# Edits to a nanobody against a BolA family regulator

The target was a bacterial BolA family transcriptional regulator, with the sequence: MLNHEVKQRIESGIQGAECLVSEFSGGNDHYSVVVIADAFDGQAALKRHRMIMELFQNEMNTGEVHALTIKTFTRQQWENEKQKMAAKPF

The starting nanobody, numbered sequentially along its chain, was: QLQLVESGGGLVQPGGSLRLSCEASGFTSLIILTGWYRQAPGKQRELVAFIFYDGSTNYADSVKGRFTISRDNAKNTVYLQMNSLRPEDTAIYYCAANRLGGEEIKKYWGKGTPVTVSS

In silico complex, binder last:
Amino acid sequence: MLNHEVKQRIESGIQGAECLVSEFSGGNDHYSVVVIADAFDGQAALKRHRMIMELFQNEMNTGEVHALTIKTFTRQQWENEKQKMAAKPF
Amino acid sequence: QLQLVESGGGLVQPGGSLRLSCEASGFTSLIILTGWYRQAPGKQRELVAFIFYDGSTNYADSVKGRFTISRDNAKNTVYLQMNSLRPEDTAIYYCAANRLGGEEIKKYWGKGTPVTVSS
Repeated sequence: MLNHEVKQRIESGIQGAECLVSEFSGGNDHYSVVVIADAFDGQAALKRHRMIMELFQNEMNTGEVHALTIKTFTRQQWENEKQKMAAKPF
Repeated sequence: QLQLVESGGGLVQPGGSLRLSCEASGFTSLIILTGWYRQAPGKQRELVAFIFYDGSTNYADSVKGRFTISRDNAKNTVYLQMNSLRPEDTAIYYCAANRLGGEEIKKYWGKGTPVTVSS
């Protein structure tokens, strides 16, 4: 899949989500995603992971998506992460 | 591998301007922030400015109002426009970036571009 296709699938499948996508193999089949949504509020990490994985079941079965590394944040959690980076950026 | 290459450094008179460029190549997806630090001879590294993926910026107090950081995503390039340069701005300027790869943030550094502000 292309990066924008992965992004659009996630943002369409999860209410109010923003998705940052990195392809990291060069073969368009290994992705790292950061998904930011208040829909994750009150959800355990395993549940959040499943919510994203189920959007790609077909592509994982066919091998079109070979690996998907998932990080999830509420918008508040993401702001906290950005503030941590800003305090010690390099 | 993500590689960062700085350019645009040189010799300039006080009050002059320079524009530094930091071009990213290789695995450039998911760069969370990019920025500049500088190091003058005999001094510690000093943060100058950085820009997040969402366009928000941060500046050291010593450069506020004189320096502007910006990004051109189509070229994978971050710029530092340096105006009203002073002799105390003399340093090697390094580009740096944080990339979210796999489970960790990875930090990357350029080789630096020298800037001399002198009469």

All structures and the effects of each edit were inferred from computational predictions, not measured.

## 1. K107I

K107, in the nanobody's CDR3, rested against target F90. The predicted outcome of K107I was a less stable complex, so the starting sequence remained the working design. The mutant could not be placed reliably on the target, which left no contacts to interpret.

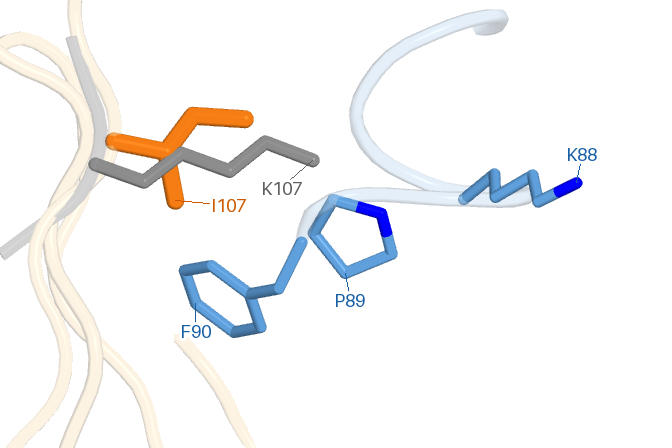
K107I near target K88, P89 and F90, with the old side chain gray, the new one orange and target residues blue. These views use one predicted model apiece and draw its polar contacts as dashes; the description keeps to bonds found in a majority of the models.

## 2. R99D

R99 in CDR3 formed a hydrogen bond to target S22. Introducing R99D gave no real shift in predicted binding, and it was not kept. Aspartate made no lasting contact, but nanobody L30 reached target V34, and nanobody I32 and L100 met target W78. These gains may have offset the lost bond.

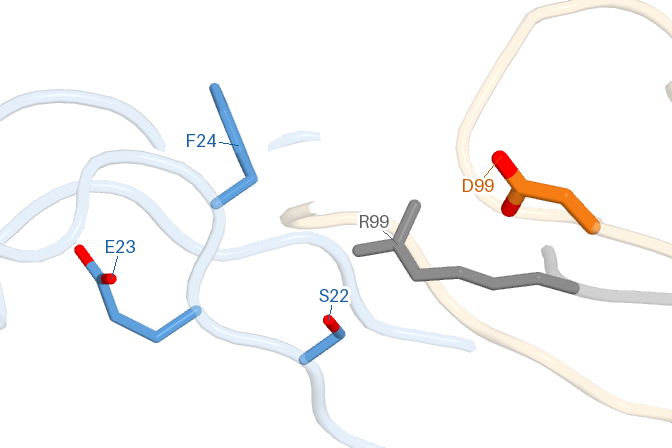
R99D beside target S22, E23 and F24.

## 3. G102I

G102 in CDR3 only grazed target S32 and T69. Compared with the working design, G102I was predicted to be about equivalent and was set aside. Isoleucine lay against target F24, so this pose apparently had room for a side chain without much to gain from one.

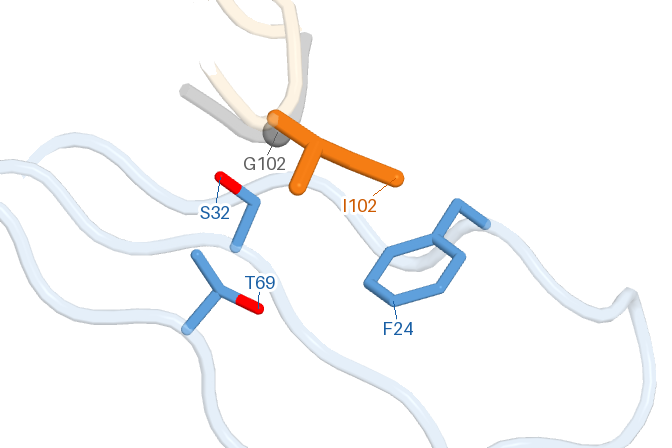
G102I with target F24, S32 and T69.

## 4. Y53D+G102P

Y53 in CDR2 lay against target L20 and W78 and hydrogen-bonded to the latter, while nanobody G102 brushed target S32 and T69. The pair was predicted to destabilize the complex and was dropped.

D53 sat near target E18, another negative charge. P102 touched target F24 and made a backbone hydrogen bond to target S32, while nanobody L33 lost target P89 and F90. Trading aromatic packing for repulsion was a plausible cost, though neither edit was tested alone.

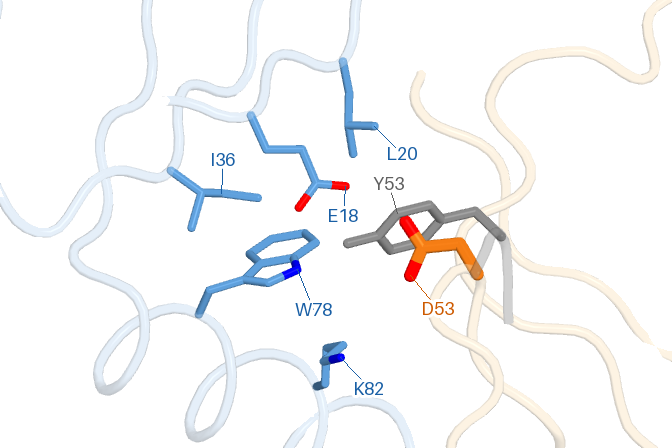
Y53D among target E18, L20, I36, W78 and K82.

## 5. S29N

S29 in CDR1 sat against target S22. Introducing S29N left predicted binding about where it was, and serine stayed. Asparagine only skimmed target N3, V21, S22 and E23, suggesting that the original contact contributed little.

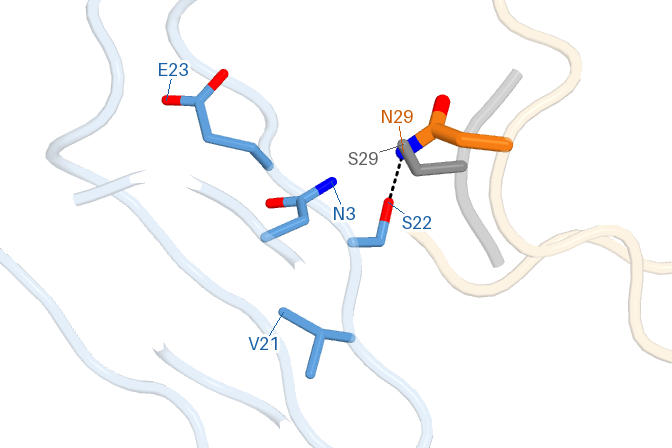
S29N near target N3, V21, S22 and E23.

## 6. F27M+Y53F

F27 in CDR1 lightly touched target F24, S25 and G26, while nanobody Y53 contacted target L20 and W78. This mutant was computed to be roughly level with the working design and was not adopted.

M27 had no persistent contact. F53 could not make tyrosine's hydrogen bond but packed against target E18, L20, I36 and W78. Nanobody D54 and S56 gained hydrogen bonds to target W78 and K82, respectively, perhaps making up for the missing hydroxyl.

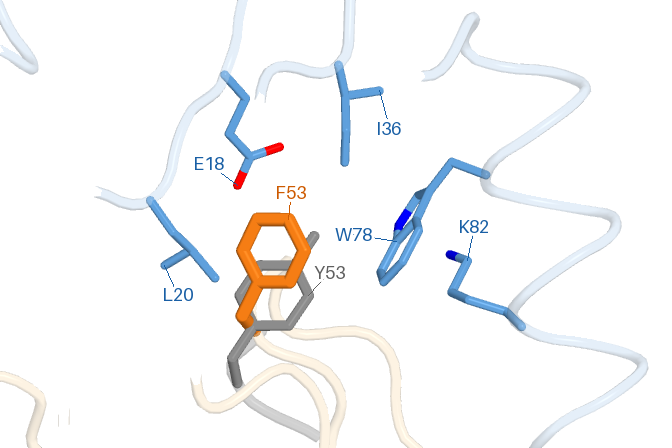
Y53F with target E18, L20, I36, W78 and K82.

## 7. F50Y+N98S

F50 in CDR2 covered target A86, P89 and F90, and N98 in CDR3 hydrogen-bonded to the backbone of target P89. The predicted outcome was essentially unchanged stability, and neither edit was kept.

Y50 retained only target A86, and the shorter S98 scarcely reached target P89. A new hydrogen bond from nanobody K107 to the backbone of target K88 may have helped balance those losses.

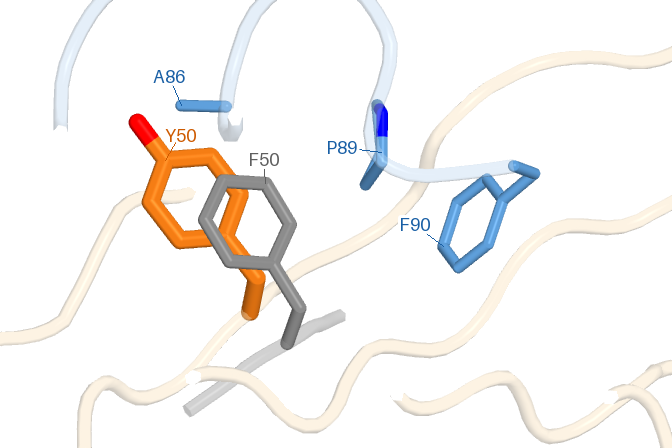
F50Y beside target A86, P89 and F90.

## 8. K107Y

This edit put an aromatic ring where nanobody K107 met target F90. Introducing it brought a decline in predicted binding, so lysine stayed. As with isoleucine, no reliable pose emerged. The two results hinted that lysine's charge or flexibility mattered, but there were no contacts to confirm this.

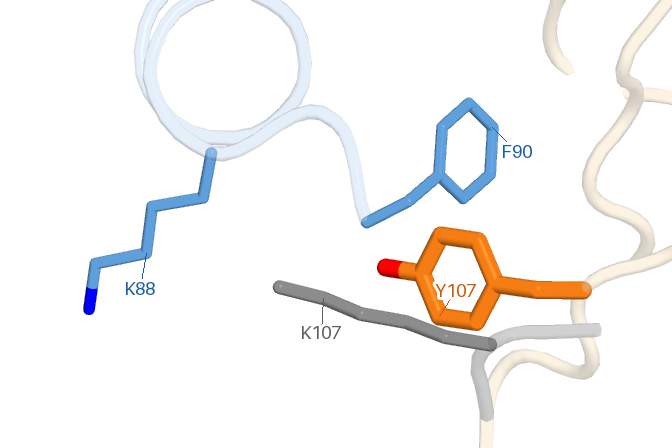
K107Y near target K88 and F90.

## 9. R99G

This edit removed the CDR3 side chain that hydrogen-bonded to target S22. Against the working design, R99G was predicted to be better, and it was carried forward.

Glycine held no steady contact, nanobody I105 lost target M85, and nanobody W109 lost target F90, so the contacts did not explain the gain. Aspartate had also removed the arginine, without benefit, which suggested that glycine's backbone freedom might be what helped.

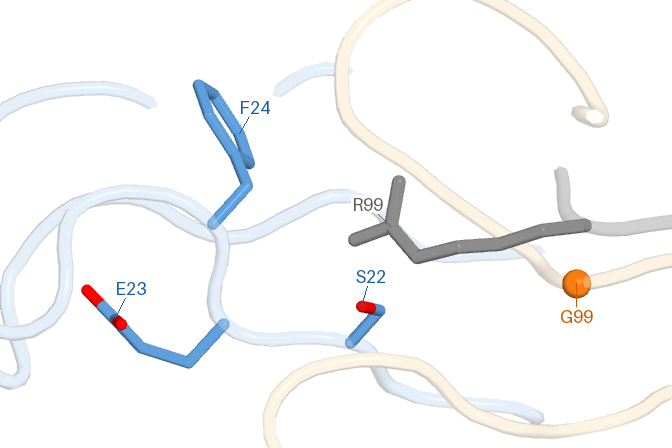
R99G with target S22, E23 and F24.

## 10. A96M

A96, at the base of CDR3, touched target F90. A96M left the modelled complex about as stable as before and was not retained.

Methionine merely brushed target M85, and nanobody L33 and L47 lost target F90. Meanwhile, nanobody L33 and Y37 gained contacts with target A86, so the edit seemed to exchange one set of interactions for another of similar value.

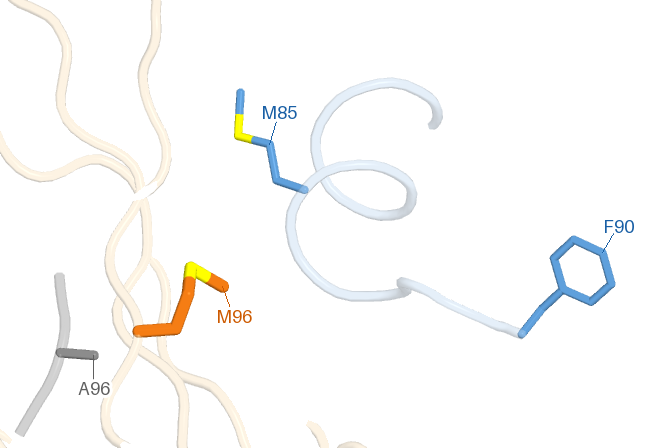
A96M near target M85 and F90.

## 11. G35A

G35 in CDR1 made only glancing contact with target F90. Introducing G35A produced no clear change in expected binding, and glycine stayed. The added methyl group packed against target F90, as did nanobody N98 and W109, but nanobody L47 and F50 let go of it. The ring apparently changed partners without a net gain.

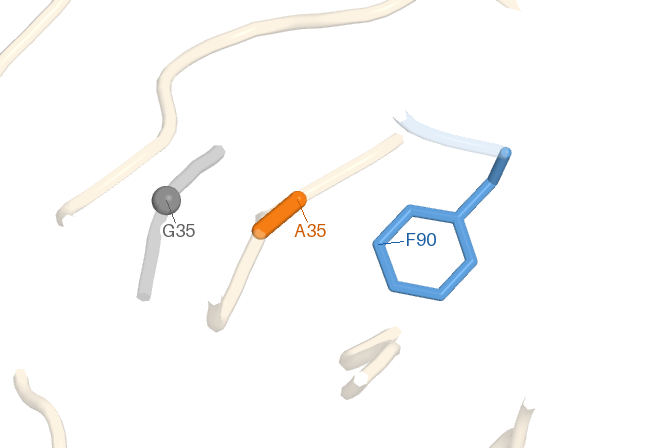
G35A beside target F90.

## 12. Y53D+G102P

This pair was now made with R99G in place. Nanobody Y53 still contacted target L20 and W78, and the backbone of G102 hydrogen-bonded to target S32. The mutant was predicted to roughly match the working design and was not kept.

The pose shifted. D53 was again near target E18 but touched target L20, while P102 met target F24 and made a backbone hydrogen bond to target T69. The pair had been unfavorable earlier, so G99 may have let the nanobody accommodate it.

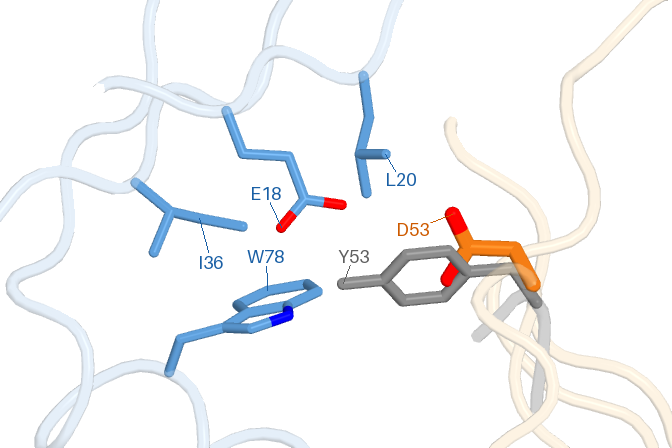
Y53D with target E18, L20, I36 and W78.

## 13. D54W

D54 in CDR2 formed a salt bridge with target K82. The computed outcome of D54W was a destabilized complex, and the edit was discarded.

Tryptophan lay against target K82 but could not pair with its charge. Nanobody F52 also lost that lysine, and nanobody Y53 lost both its packing and its hydrogen bond with target W78. The bulky ring probably disturbed its neighbors as well as removing the salt bridge.

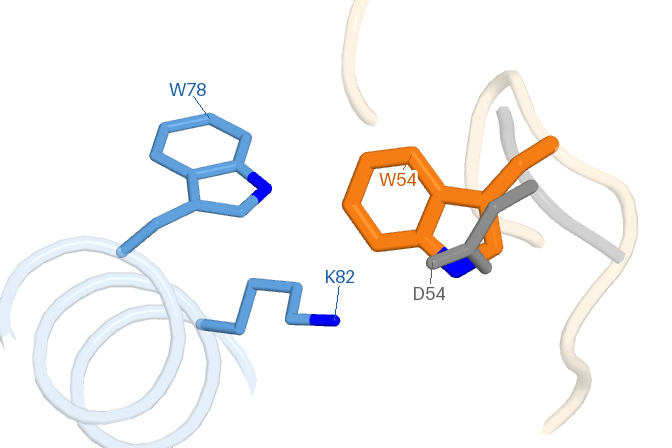
D54W beside target W78 and K82.

## 14. F52D+Y53D

In CDR2, F52 rested on target K82 and M85, and Y53 on target L20 and W78. Introducing the two aspartates gave a large improvement in predicted binding, and this mutant became the working design.

The pose shifted, and D52 and D53 both formed salt bridges with target K82, while nanobody I32 and L33 packed against the same residue. Lysine offers a charged tip and a nonpolar stem, and engaging both probably outweighed the nearness of target E79 to D52 and of target E18 to D53. Nanobody L33 and L47 lost target F90 in the move. Neither edit was tried alone, so the gain belonged to the pair.

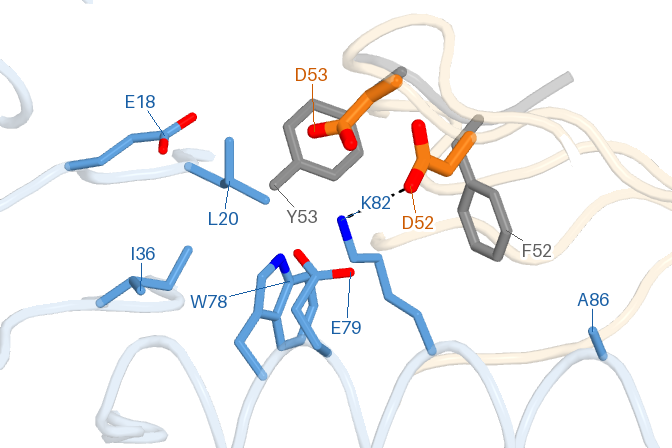
F52D+Y53D among target E18, L20, I36, W78, E79, K82 and A86.

## 15. G102L

Nanobody G102 hydrogen-bonded through its backbone to target S32. Relative to the working design, G102L was predicted to be far worse and was rejected.

Leucine found no stable partner, and the pose moved. Nanobody D54 lost its salt bridge to target K82, and nanobody E103 lost target F24. Isoleucine had been tolerated here in the starting design, so the cost may have been specific to leucine or to the newer pose.

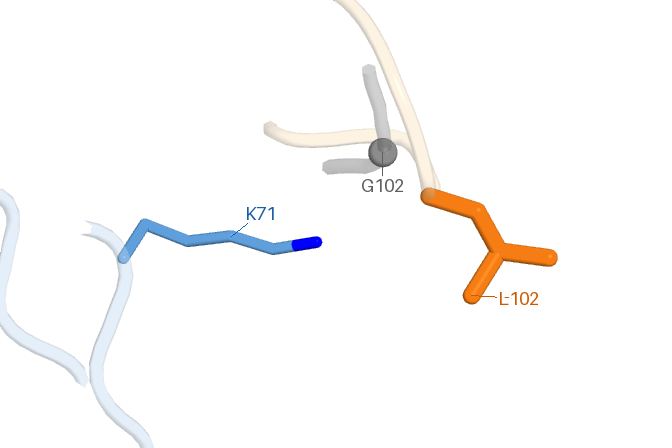
G102L near target K71, with the previous nanobody laid onto the new pose.

## 16. E104L

E104 in CDR3 was only marginally in contact with target K71. E104L was predicted to stabilize the complex, and it joined the working design.

Leucine itself had no consistent target contact. Elsewhere, nanobody I32 gained target L20, and framework residues Y37 and R45 gained target P89, while nanobody L100 and G102 lost backbone hydrogen bonds to target S22 and S32. The benefit was presumably indirect, perhaps through a change in how CDR3 settled.

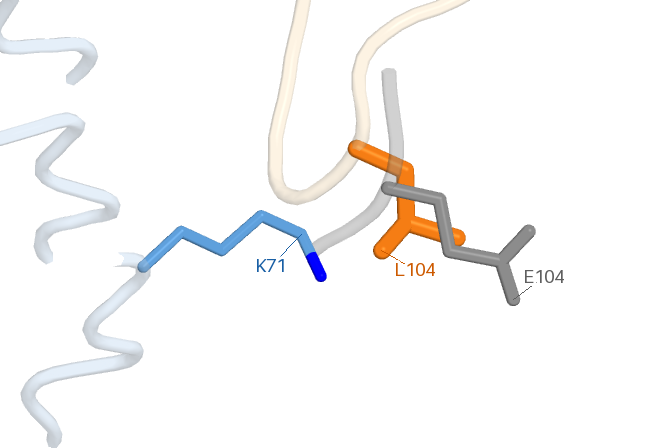
E104L near target K71.

## 17. K107D

Nanobody K107 now hydrogen-bonded to the backbone of target M85 and K88 while resting on target F90. Introducing K107D caused a steep decline in predicted binding, and lysine was retained.

Aspartate formed a salt bridge with target K88, but the original contacts disappeared, and nanobody Y37 and R45 lost target P89. Lysine can reach out and donate several hydrogen bonds to backbone carbonyls, a likely reason why isoleucine, tyrosine and aspartate all fell short.

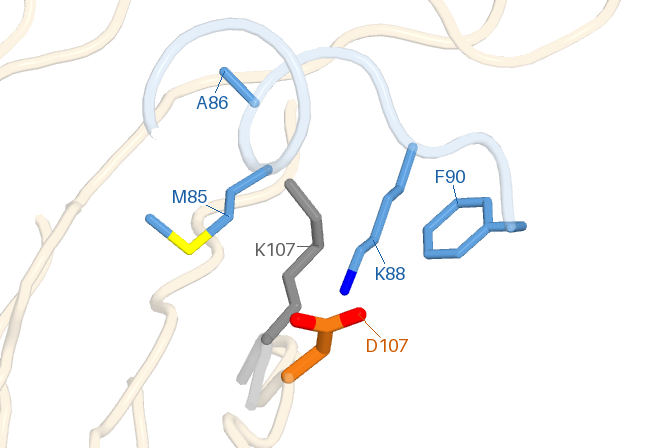
K107D with target M85, A86, K88 and F90.

## 18. G101Y

G101 in CDR3 just grazed target S22. Set against the working design, G101Y was computed to be much worse and was dropped.

Tyrosine gained no lasting contact. Nanobody E103 lost its backbone hydrogen bond to target S32, and nanobody R45 lost target P89. Glycine may have permitted a loop shape that tyrosine could not easily adopt.

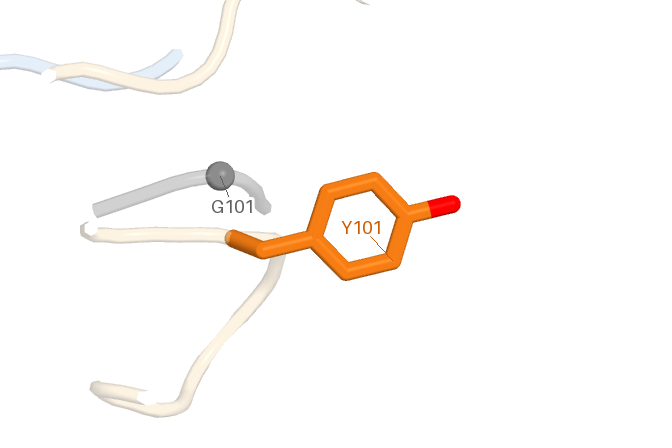
G101Y, with no target residue close enough to be drawn.

## 19. I32L

I32 in CDR1 nestled among target L20, W78, K82 and M85. The predicted outcome of I32L was a greatly destabilized complex, so isoleucine stayed.

Leucine only skimmed target L20 and W78, while nanobody L33 lost target M85 and nanobody E103 lost target F24. Leucine and isoleucine have nearly the same size and hydrophobicity, so the fit probably depended on where the side chain branched.

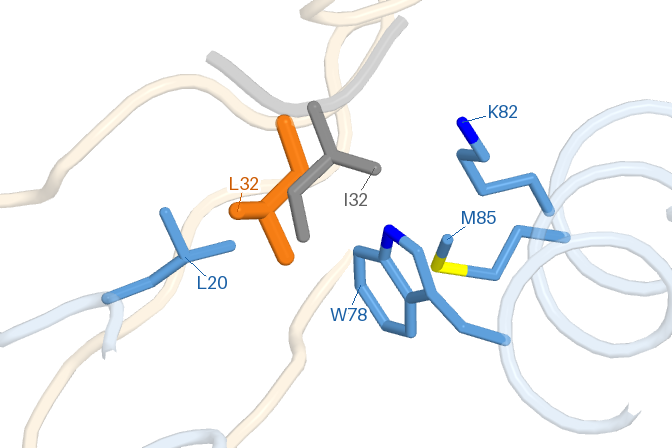
I32L among target L20, W78, K82 and M85.

## The final design and what the target favored

The best design carried F52D+Y53D+R99G+E104L and was predicted to bind far better than the start, with a confidently modelled interface.

Its sequence was: QLQLVESGGGLVQPGGSLRLSCEASGFTSLIILTGWYRQAPGKQRELVAFIDDDGSTNYADSVKGRFTISRDNAKNTVYLQMNSLRPEDTAIYYCAANGLGGELIKKYWGKGTPVTVSS

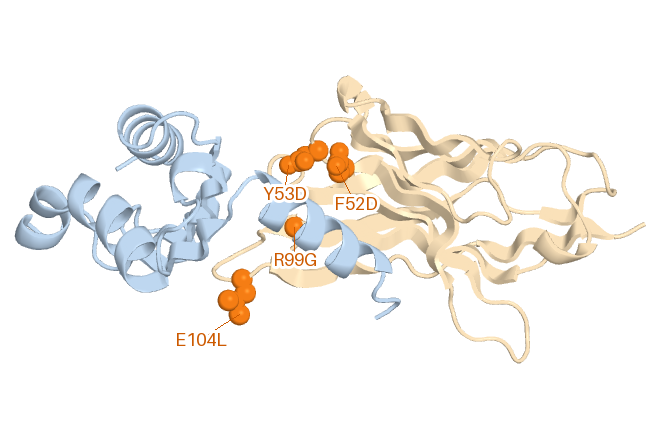
The whole final complex, with the target pale blue, the nanobody pale orange and side chains that differ from the start as orange spheres.

The predictions favored a binder that combined charge pairing with close nonpolar packing around target K82. Aspartates at nanobody positions 52, 53 and 54 all paired with that helical lysine. Beside them, the β-branched I32 fitted against target L20, W78, K82 and M85, and hydrophobic nanobody residues L33, L47, F50 and I105 covered more of the helix.

Toward the end of the target chain, the predictions favored lysine at nanobody position 107, where it bonded to the backbone of target M85 and K88. Framework residues Y37, R45 and W109 surrounded target P89, though they were never varied. In CDR3, glycines at 99, 101 and 102 and leucine at 104 suited the final pose, probably by shaping the loop that set nanobody L100 and E103 against the target's strands.

The changes to avoid, according to the predictions, were replacing nanobody K107, exchanging D54 for a bulky aromatic, altering the branching at position 32, and adding large side chains at 101 or 102 once the three aspartates were in place.